# Side-chain swaps in a minibinder against a DUF4259 protein

The target is a DUF4259 domain-containing protein from Bacillales, and the sequence used may represent just one domain. The binder is a helical miniprotein of 75 residues.

Target sequence: MGAWGIKAMESDEGLDLLGVIKELLPCETVDLSELMAKLRADDFLYDETVLGLAELYLEFQENGGWDYDYEEEERSLKQVRAFTADRAALEALLQHLKDIWNDIEEGSGERDLVELWQESSSWDEWRAHVQQLMEKLDARLVQER

Starting binder: SRARLERLLRRKRWRLKKVIPDPEEYERLLRLAREGKADEFLEVYREHLEKLPEEKRARYEGGWLDVMAREIRRQ

The predicted pose of the binder on its target:
């Protein structure tokens, strides 16, 4: 399945998401709404990549950057100086996470990603991770009142 | 098993389009997968991969191709 951990950024899809961001260089600002629109246009905006966006956004806010670059890469993610998002973009992202979470709790949804992780020995860790992402995004939206 | 193949194709969509930017060739690749033609799928994919600069090829390879081929063979 191309994943080596429970985080979306620990997967092939996460690496591809970094590739999309690297295509924006040398633009030093990534905007969440514009990135989501680009992913949607490429038919690459779905449960896995939405989780990856949440991880990338929150990591940037918490750390001021990312540690995903490997040595010898000429296009460095360190060139990104800001990851901006308007309120509507954050609310849309959070709502998508809530939709995933609702499927987790009801067990009645048909989300392929949820079914995949339910079969995994890492189910509890994964669902806790999804919950944490939602809580962090919600806290940021409340903070901006 | 068709649902599993479609899931894999969707999850790898960006990567497939990056290696095969021509829409007609991309759709041909999808048809090969849906027809269970794993060897032809890999051949078309690898032919396009070889058109990329050598230093970029490893980015688009990996064990996911084995998983994909296995699922295609089940069709």
């Amino acid at each position: 399945m191309g994943a080596w951990g429970i985080k979306a950024m620990e997967s092939d899809e996460g690496l591809d998401l970094l590739g999309v961001i690297k295509e924006l260089l040398p633009c030093e600002t990534v905007d969440l709404s514009e990135l989501m629109a680009k992913l949607r246009a490429d038919d690459f905006l779905y449960d896995e990549t939405v989780l990856g966006l949440a991880e990338l956004y929150l990591e940037f806010q918490e750390n001021g950057g990312w540690d995903y670059d490997y040595e010898e890469e000429e296009r460095s993610l360190k060139q990104v100086r800001a990851f901006t998002a308007d309120r509507a973009a954050l609310e849309a992202l959070l709502q998508h996470l809530k939709d995933i979470w609702n499927d987790i709790e009801e067990g009645s949804g048909e989300r392929d990603l949820v079914e995949l992780w339910q079969e995994s020995s890492s189910w509890d860790e994964w669902r806790a991770h999804v919950q944490q992402l939602m809580e962090k995004l919600d806290a940021r939206l409340v903070q901006e009142r | 098993s068709r649902a599993r193949l479609e899931r894999l194709l969707r999850r790898k969509r960006w990567r497939l389009k990056k290696v095969i930017p021509d829409p007609e060739e991309y759709e041909r690749l999808l048809r090969l997968a849906r027809e269970g033609k794993a060897d032809e799928f890999l051949e078309v994919y690898r032919e396009h991969l070889e058109k990329l600069p050598e230093e970029k090829r490893a980015r688009y390879e990996g064990g996911w191709l084995d998983v994909m081929a296995r699922e295609i063979r089940r069709q």

The target's site includes acidic residues such as Asp12, Glu13, Asp16, Glu23, Asp43, Glu48 and Asp112, alongside Met1, Leu15, Gly19, Val20, Phe44 and Tyr46. The binder faces it mainly with its first helix.

All structures and binding outcomes here are computed, with no experiment behind them. Each swap changes a binder residue in the reference, meaning the best design so far.

## Design 1

Problem: Which word fits the predicted binding of Arg15Val, stronger or weaker?

Solution: Weaker. Arg15, in the binder's first helix, lies against the target's Asp12 and Asp16 and forms a salt bridge with Asp16. Valine is short and uncharged, so it cannot replace that pairing, which probably explains the decline. The variant has no reliable modelled pose, and the starting binder remains the reference.

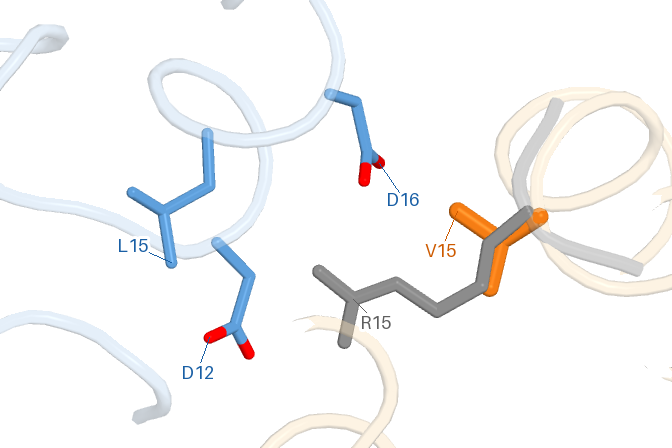
Arg15Val near target Asp12, Leu15 and Asp16, with the old side chain gray, the new one orange and target residues blue. Each close-up shows one of several predicted models, with close polar atoms joined by dashes; a bond that most other predictions lack is treated as absent in the text.

## Design 2

Problem: Is Arg10Met bad news for predicted binding?

Solution: No, it is neutral news. This first-helix position trades a salt bridge with target Asp112 for packing against target Tyr46, whose ring suits methionine's flexible, nonpolar chain. Elsewhere, binder Arg11 stops packing against target Glu13, and binder Arg59 loses its bonds to the target's Leu15 backbone and Asp16. Gains and losses seem to cancel, and the reference stays.

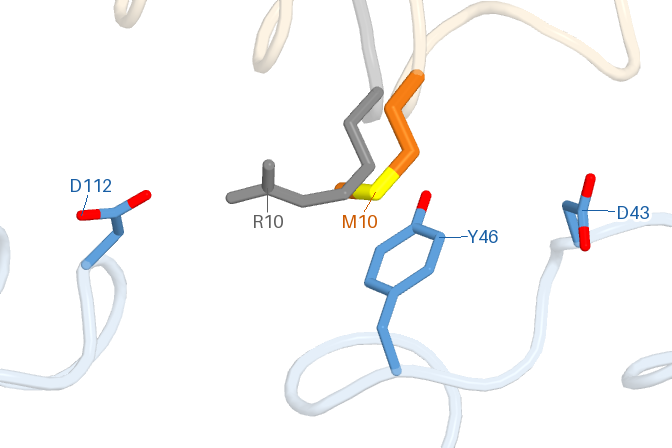
Arg10Met with target Asp43, Tyr46 and Asp112.

## Design 3

Problem: Should we expect Arg7His+Leu8Tyr+Arg10Met to boost binding?

Solution: Yes, a boost is predicted. In the first helix, His7 gives up arginine's salt bridge with target Asp112 but still rests against it, and adds a hydrogen bond to target Glu48. Met10 again meets target Tyr46, while position 8 has no lasting contact before or after. Binder Arg15 also gains a hydrogen bond to the target's Asp12 backbone.

Since Arg10Met alone is neutral, the new histidine bond is a plausible contributor, but neither His7 nor Tyr8 is tested separately. All three swaps enter the reference.

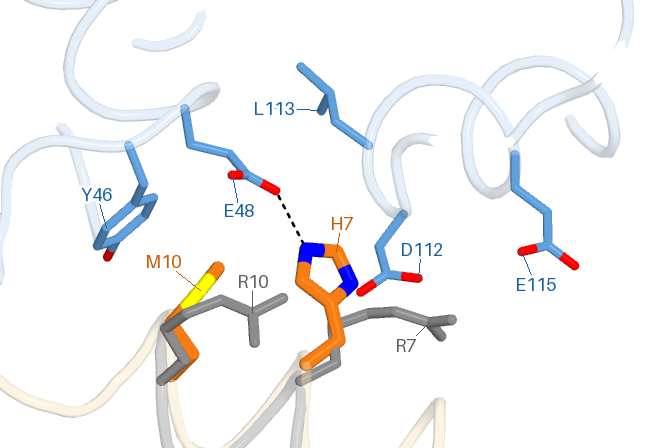
Arg7His and Arg10Met among target Tyr46, Glu48, Asp112 and Leu113.

## Design 4

Problem: How does Lys12Leu bind in the model, compared with the reference?

Solution: It is predicted to bind more weakly. Binder Lys12, in the first helix, forms salt bridges with target Asp12 and Glu13. Leucine packs against target Met1 instead, and binder Arg11 and Met68 also pick up contact with that residue. The added packing apparently cannot repay the lost charge pairing, so Lys12 stays.

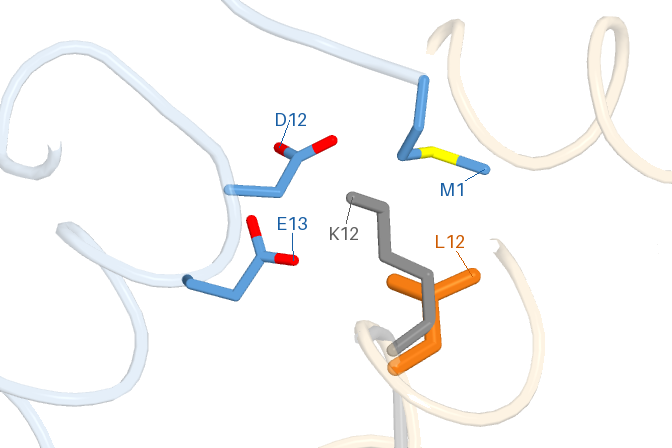
Lys12Leu beside target Met1, Asp12 and Glu13.

## Design 5

Problem: Does Lys18Asp make the binder less effective in the prediction?

Solution: Yes, far less effective. Lys18, further along the first helix, forms a salt bridge with target Glu23. Aspartate removes that attraction and brings a negative charge toward an acidic surface. Repulsion is a likely factor, although the variant yields no dependable pose in which to check it. The swap is dropped.

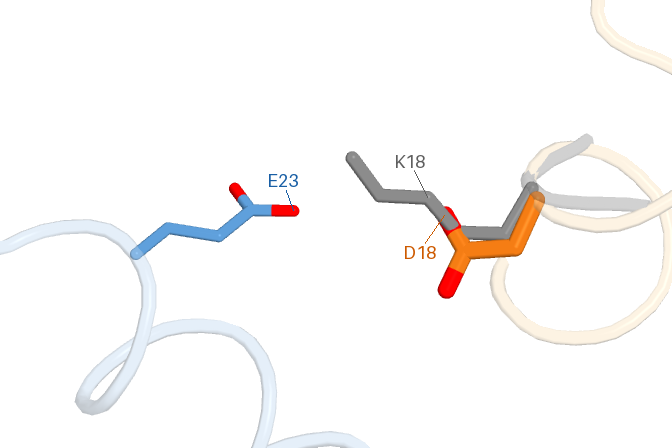
Lys18Asp near target Glu23, with the variant laid onto the earlier design's pose.

## Design 6

Problem: Is the predicted binding of Arg4His+His7Met+Met10Val stronger or weaker?

Solution: Weaker. All three swaps lie in the first helix, where position 4 has no steady contact with either side chain. Met7 still packs against target Asp112 but lacks histidine's hydrogen bond to target Glu48. The shorter Val10 only grazes target Tyr46, and binder Arg11 loses its packing on Glu48. Loosening around Tyr46 and Glu48 could explain the result, though no single swap can be blamed. The reference stands.

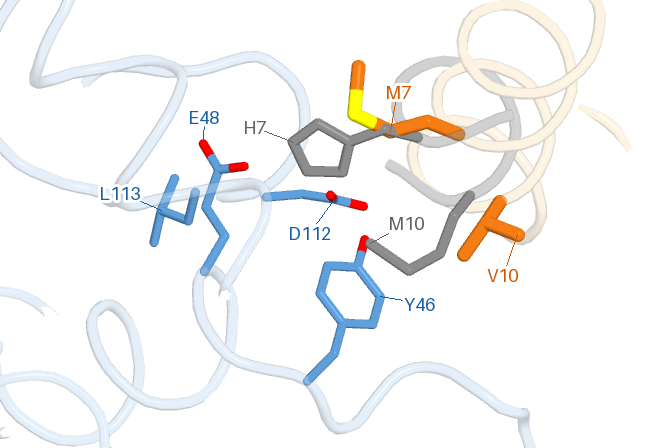
His7Met and Met10Val with target Tyr46, Glu48, Asp112 and Leu113.

## Design 7

Problem: Does Arg11Lys+Lys12Trp+Arg13Leu spell trouble for predicted binding?

Solution: Yes, predicted binding suffers badly. In the reference, these first-helix neighbours all face acidic target residues: Arg11 meets Glu13 and Glu48, Lys12 meets Asp12 and Glu13, and Arg13 meets Asp43. Lysine keeps a positive charge but lacks arginine's broad hydrogen-bonding group, while tryptophan and leucine are uncharged. The loss at position 12 fits Design 4, but the swaps cannot be separated and the model finds no convincing pose. None is kept.

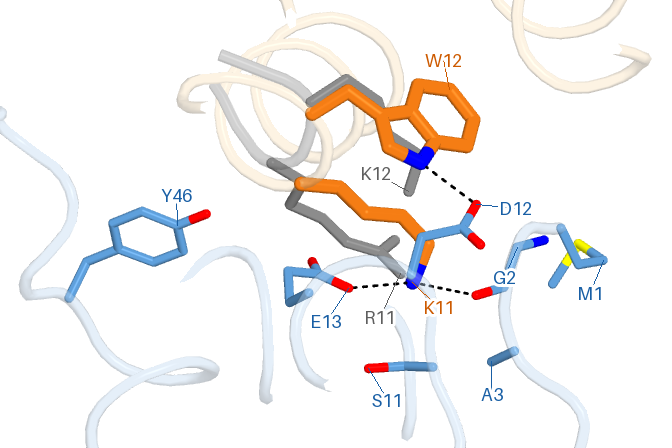
Arg11Lys and Lys12Trp near target Met1, Asp12, Glu13 and Tyr46.

## Design 8

Problem: Should we expect Arg13Ala to strengthen binding?

Solution: Yes, a gain is predicted. Binder Arg13 packs against target Asp43, forms a salt bridge with it and hydrogen-bonds to its backbone. Alanine makes no regular target contact, but binder Lys17, one turn along the helix, now pairs with Asp43. That substitute may cover the loss, and alanine favors helices while reducing the crowding of positive charges. A residue with visible contacts can evidently be dispensable. Ala13 joins the reference.

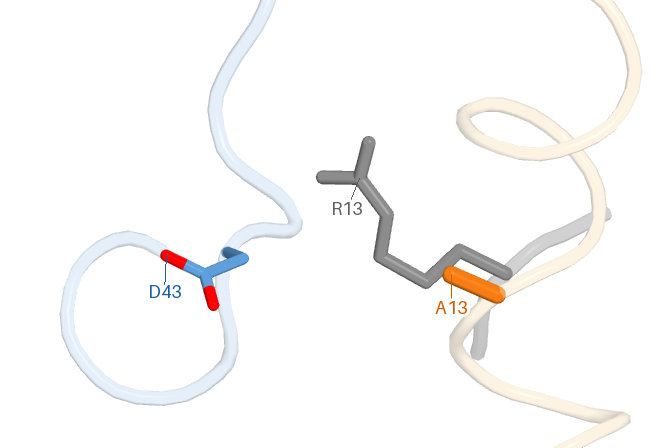
Arg13Ala beside target Asp43.

## Design 9

Problem: How does the modelled binding of Arg11Ser compare with the reference?

Solution: It is predicted to be much weaker. Binder Arg11 packs against target Glu13 and Glu48, forms a salt bridge with Glu13 and hydrogen-bonds to the target's Met1 backbone. Its own backbone bonds to target Tyr46. Serine probably lacks both the reach and the charge to link these parts of the site. No trustworthy pose emerges, and Arg11 stays.

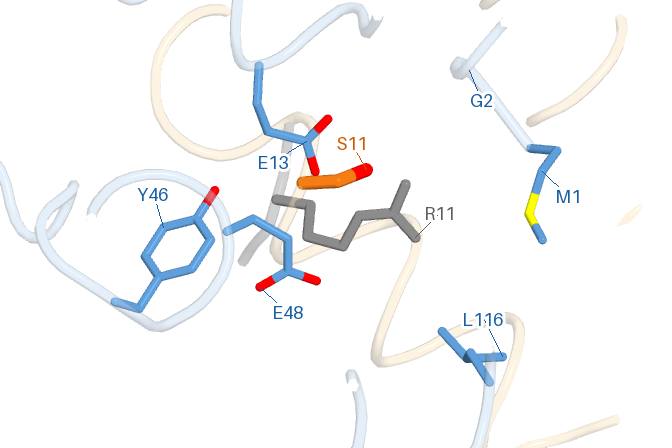
Arg11Ser among target Met1, Glu13, Tyr46 and Glu48.

## Design 10

Problem: Is Arg11His+Arg15Glu+Lys17Ser expected to make the binder less effective?

Solution: Yes, much less effective in the prediction. The first helix loses the side chains that pair with target Glu13 (Arg11), Asp16 (Arg15) and Asp43 (Lys17). Histidine is mostly neutral, serine is uncharged, and glutamate would bring a like charge toward target Asp12 and Asp16. The decline agrees with the single swaps at positions 11 and 15, but reveals little about Lys17. The variant cannot be placed with confidence and is set aside.

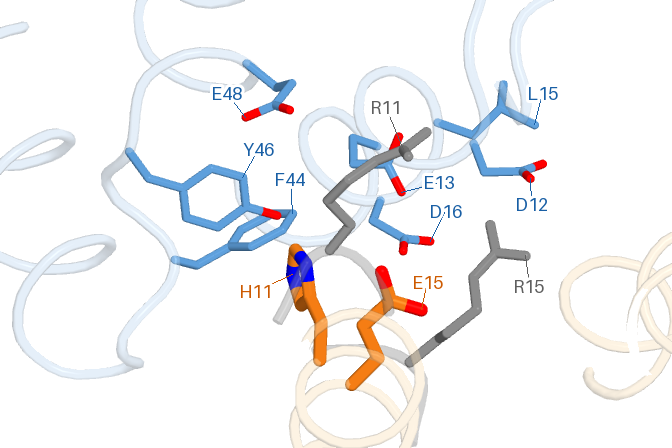
Arg11His and Arg15Glu near target Asp12, Glu13, Asp16 and Glu48, with the variant laid onto the earlier design's pose.

## Design 11

Problem: Stronger or weaker: which describes the predicted binding of His7Arg+Met10Ser+Arg15Asn?

Solution: Weaker, by a wide margin. The swaps remove the histidine bonded to target Glu48, the methionine resting on target Tyr46 and the arginine paired with target Asp16. Arginine at position 7 is tolerated in the starting binder, so the small Ser10 and the uncharged Asn15 are likelier suspects. With three swaps and an uncertain pose, this remains an inference. The reference is unchanged.

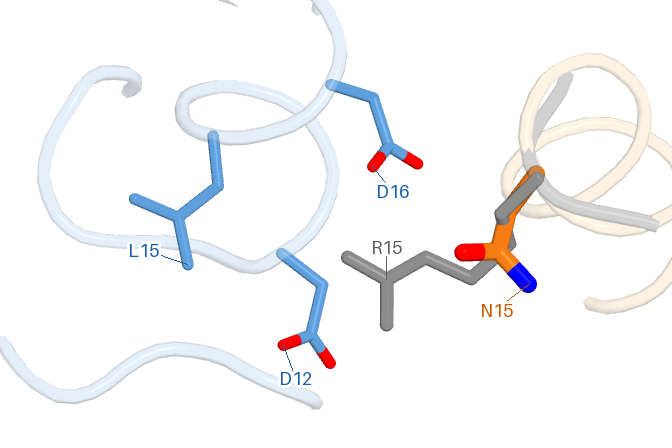
Arg15Asn near target Asp12, Leu15 and Asp16, with the variant laid onto the earlier design's pose.

## Design 12

Problem: Is Leu30Val bad news for binding in the model?

Solution: No, it is good news: predicted binding rises. Position 30 sits in the binder's second helix, and neither leucine nor valine makes sustained contact with the target. The contacts do not explain the gain, though a smaller side chain might adjust the binder's own packing. Val30 is carried forward.

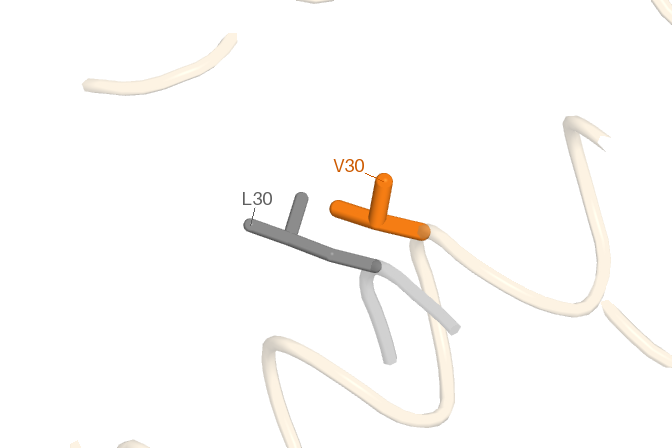
Leu30Val, with no target residue close enough to be drawn.

## Design 13

Problem: Should we expect a boost in binding from Arg70Glu?

Solution: No, essentially no change is predicted. Position 70, in the binder's fifth helix, has no stable target contact in either form. Unlike the charge reversal at Lys18, this one breaks no salt bridge with the target, which may be why it is tolerated. The reference keeps Arg70.

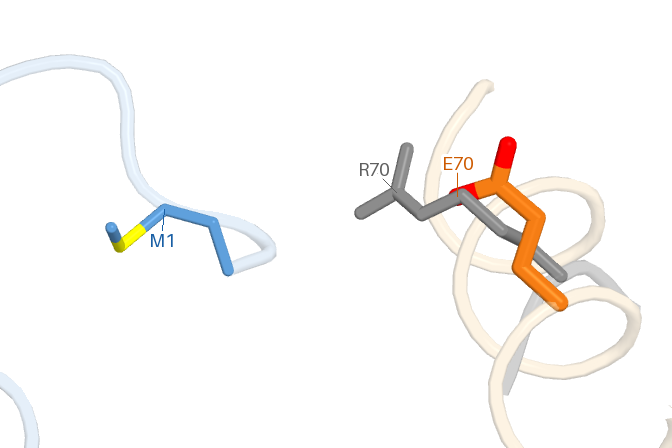
Arg70Glu with target Met1.

## Design 14

Problem: How does Met10Arg+Trp14Tyr+Pro21Lys compare with the reference in modelled binding?

Solution: It is predicted to bind far more weakly. Binder Trp14, in the first helix, covers target Asp16, Gly19, Val20 and Phe44, a largely nonpolar patch that tyrosine's smaller ring may fill poorly. Met10Arg removes the methionine touching target Tyr46, though the opposite swap is neutral in Design 2. Binder Pro21 has no steady target contact, but replacing it could loosen its loop. Trp14Tyr is a reasonable suspect, yet it is not isolated and no firm pose is found. All three swaps are dropped.

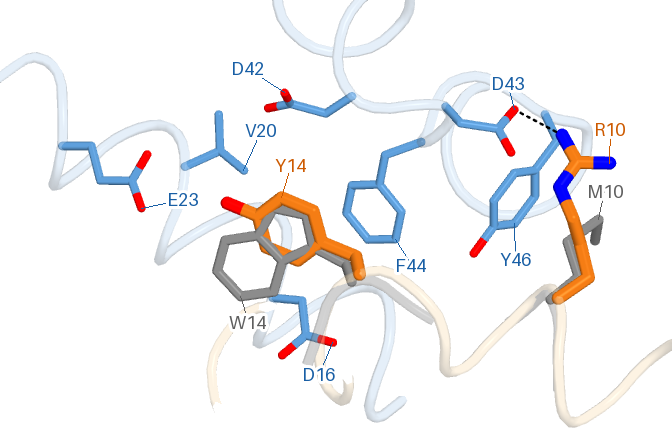
Trp14Tyr and Met10Arg near target Asp16, Val20, Phe44 and Tyr46.

## Design 15

Problem: Does Leu16Met leave the binder less effective in the prediction?

Solution: No, it is predicted to be more effective. Binder position 16 lies in the first helix, but neither side chain consistently touches the target, so the contacts offer no explanation. Flexible methionine might help that helix settle against the rest of the binder. Met16 enters the reference.

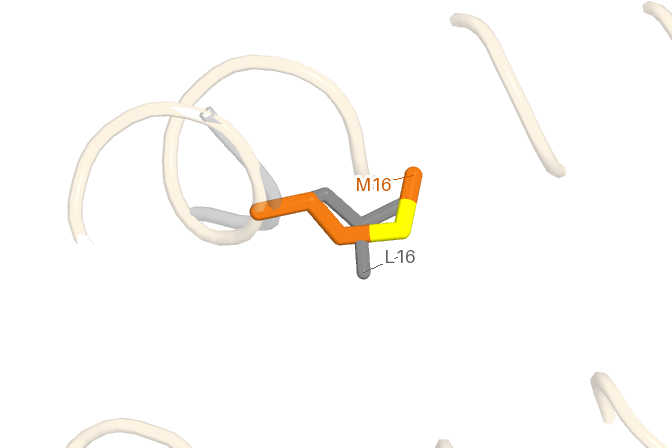
Leu16Met, with no target residue near enough to be shown.

## Design 16

Problem: Which word suits the predicted binding of Arg11Asn, stronger or weaker?

Solution: Weaker. In this reference, binder Arg11 packs against target Glu13 and Glu48 and hydrogen-bonds to the target's Met1 backbone. Asparagine keeps the Glu13 packing, hydrogen-bonds to Glu48 and bonds through its backbone to target Tyr46, while binder Lys17 gains a salt bridge with target Asp43. However, the Met1 bond and Glu48 packing disappear, along with the positive charge. Asparagine's polar contacts may explain why the drop is milder than with serine. Arg11 stays.

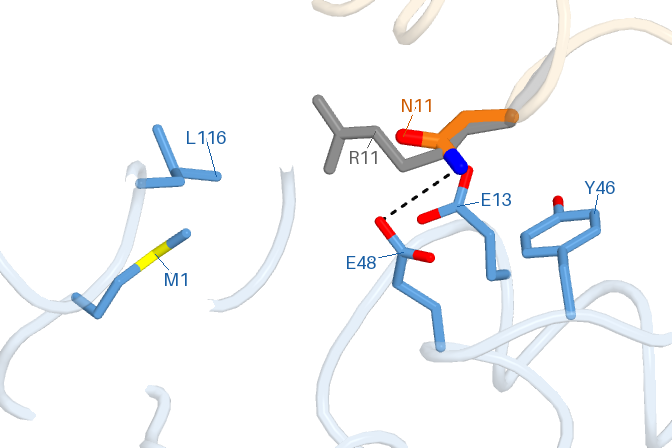
Arg11Asn among target Met1, Glu13, Tyr46 and Glu48.

## What the target asks of a binder

The best binder overall is Design 15, which carries Arg7His+Leu8Tyr+Arg10Met+Arg13Ala+Leu16Met+Leu30Val. Its interface is modelled with confidence, and its predicted binding is far better than the starting binder's.

Final binder: SRARLEHYLMRKAWRMKKVIPDPEEYERLVRLAREGKADEFLEVYREHLEKLPEEKRARYEGGWLDVMAREIRRQ

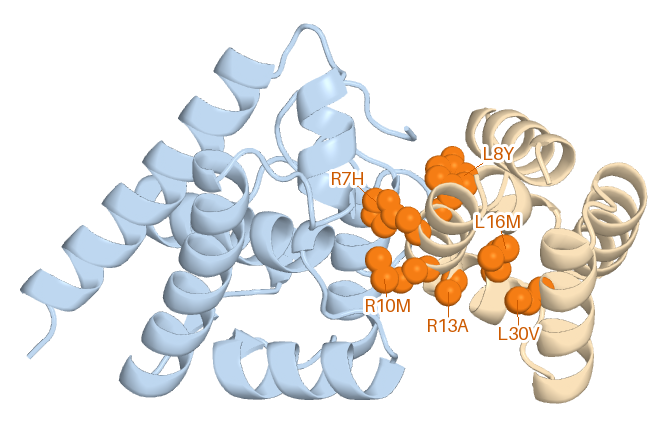
The whole final complex, with the target pale blue, the binder pale orange and side chains that differ from the start as orange spheres.

The predictions favor a first helix that places long, positive side chains against particular acidic residues. Single swaps support Arg11 near target Glu13 and Glu48, Lys12 at target Asp12 and Glu13, Arg15 at target Asp12 and Asp16, and Lys18 at target Glu23. In the final model, binder Arg4 also pairs with target Glu119, and binder Arg59 hydrogen-bonds to the target's Leu15 backbone.

Among these charges, the favored designs carry a large aromatic Trp14 over target Gly19, Val20 and Phe44, a nonpolar Met10 against target Tyr46, and a hydrogen-bonding His7 at target Glu48. Support for these is less direct, since it comes mostly from combined swaps. Binder position 13 does better with alanine than arginine, and Met16 and Val30 help for reasons the contacts leave open.

Above all, the predictions argue against shortening or neutralizing the binder's side chains at positions 11, 12 and 15, and against putting a negative charge at position 18, opposite the target's Glu23.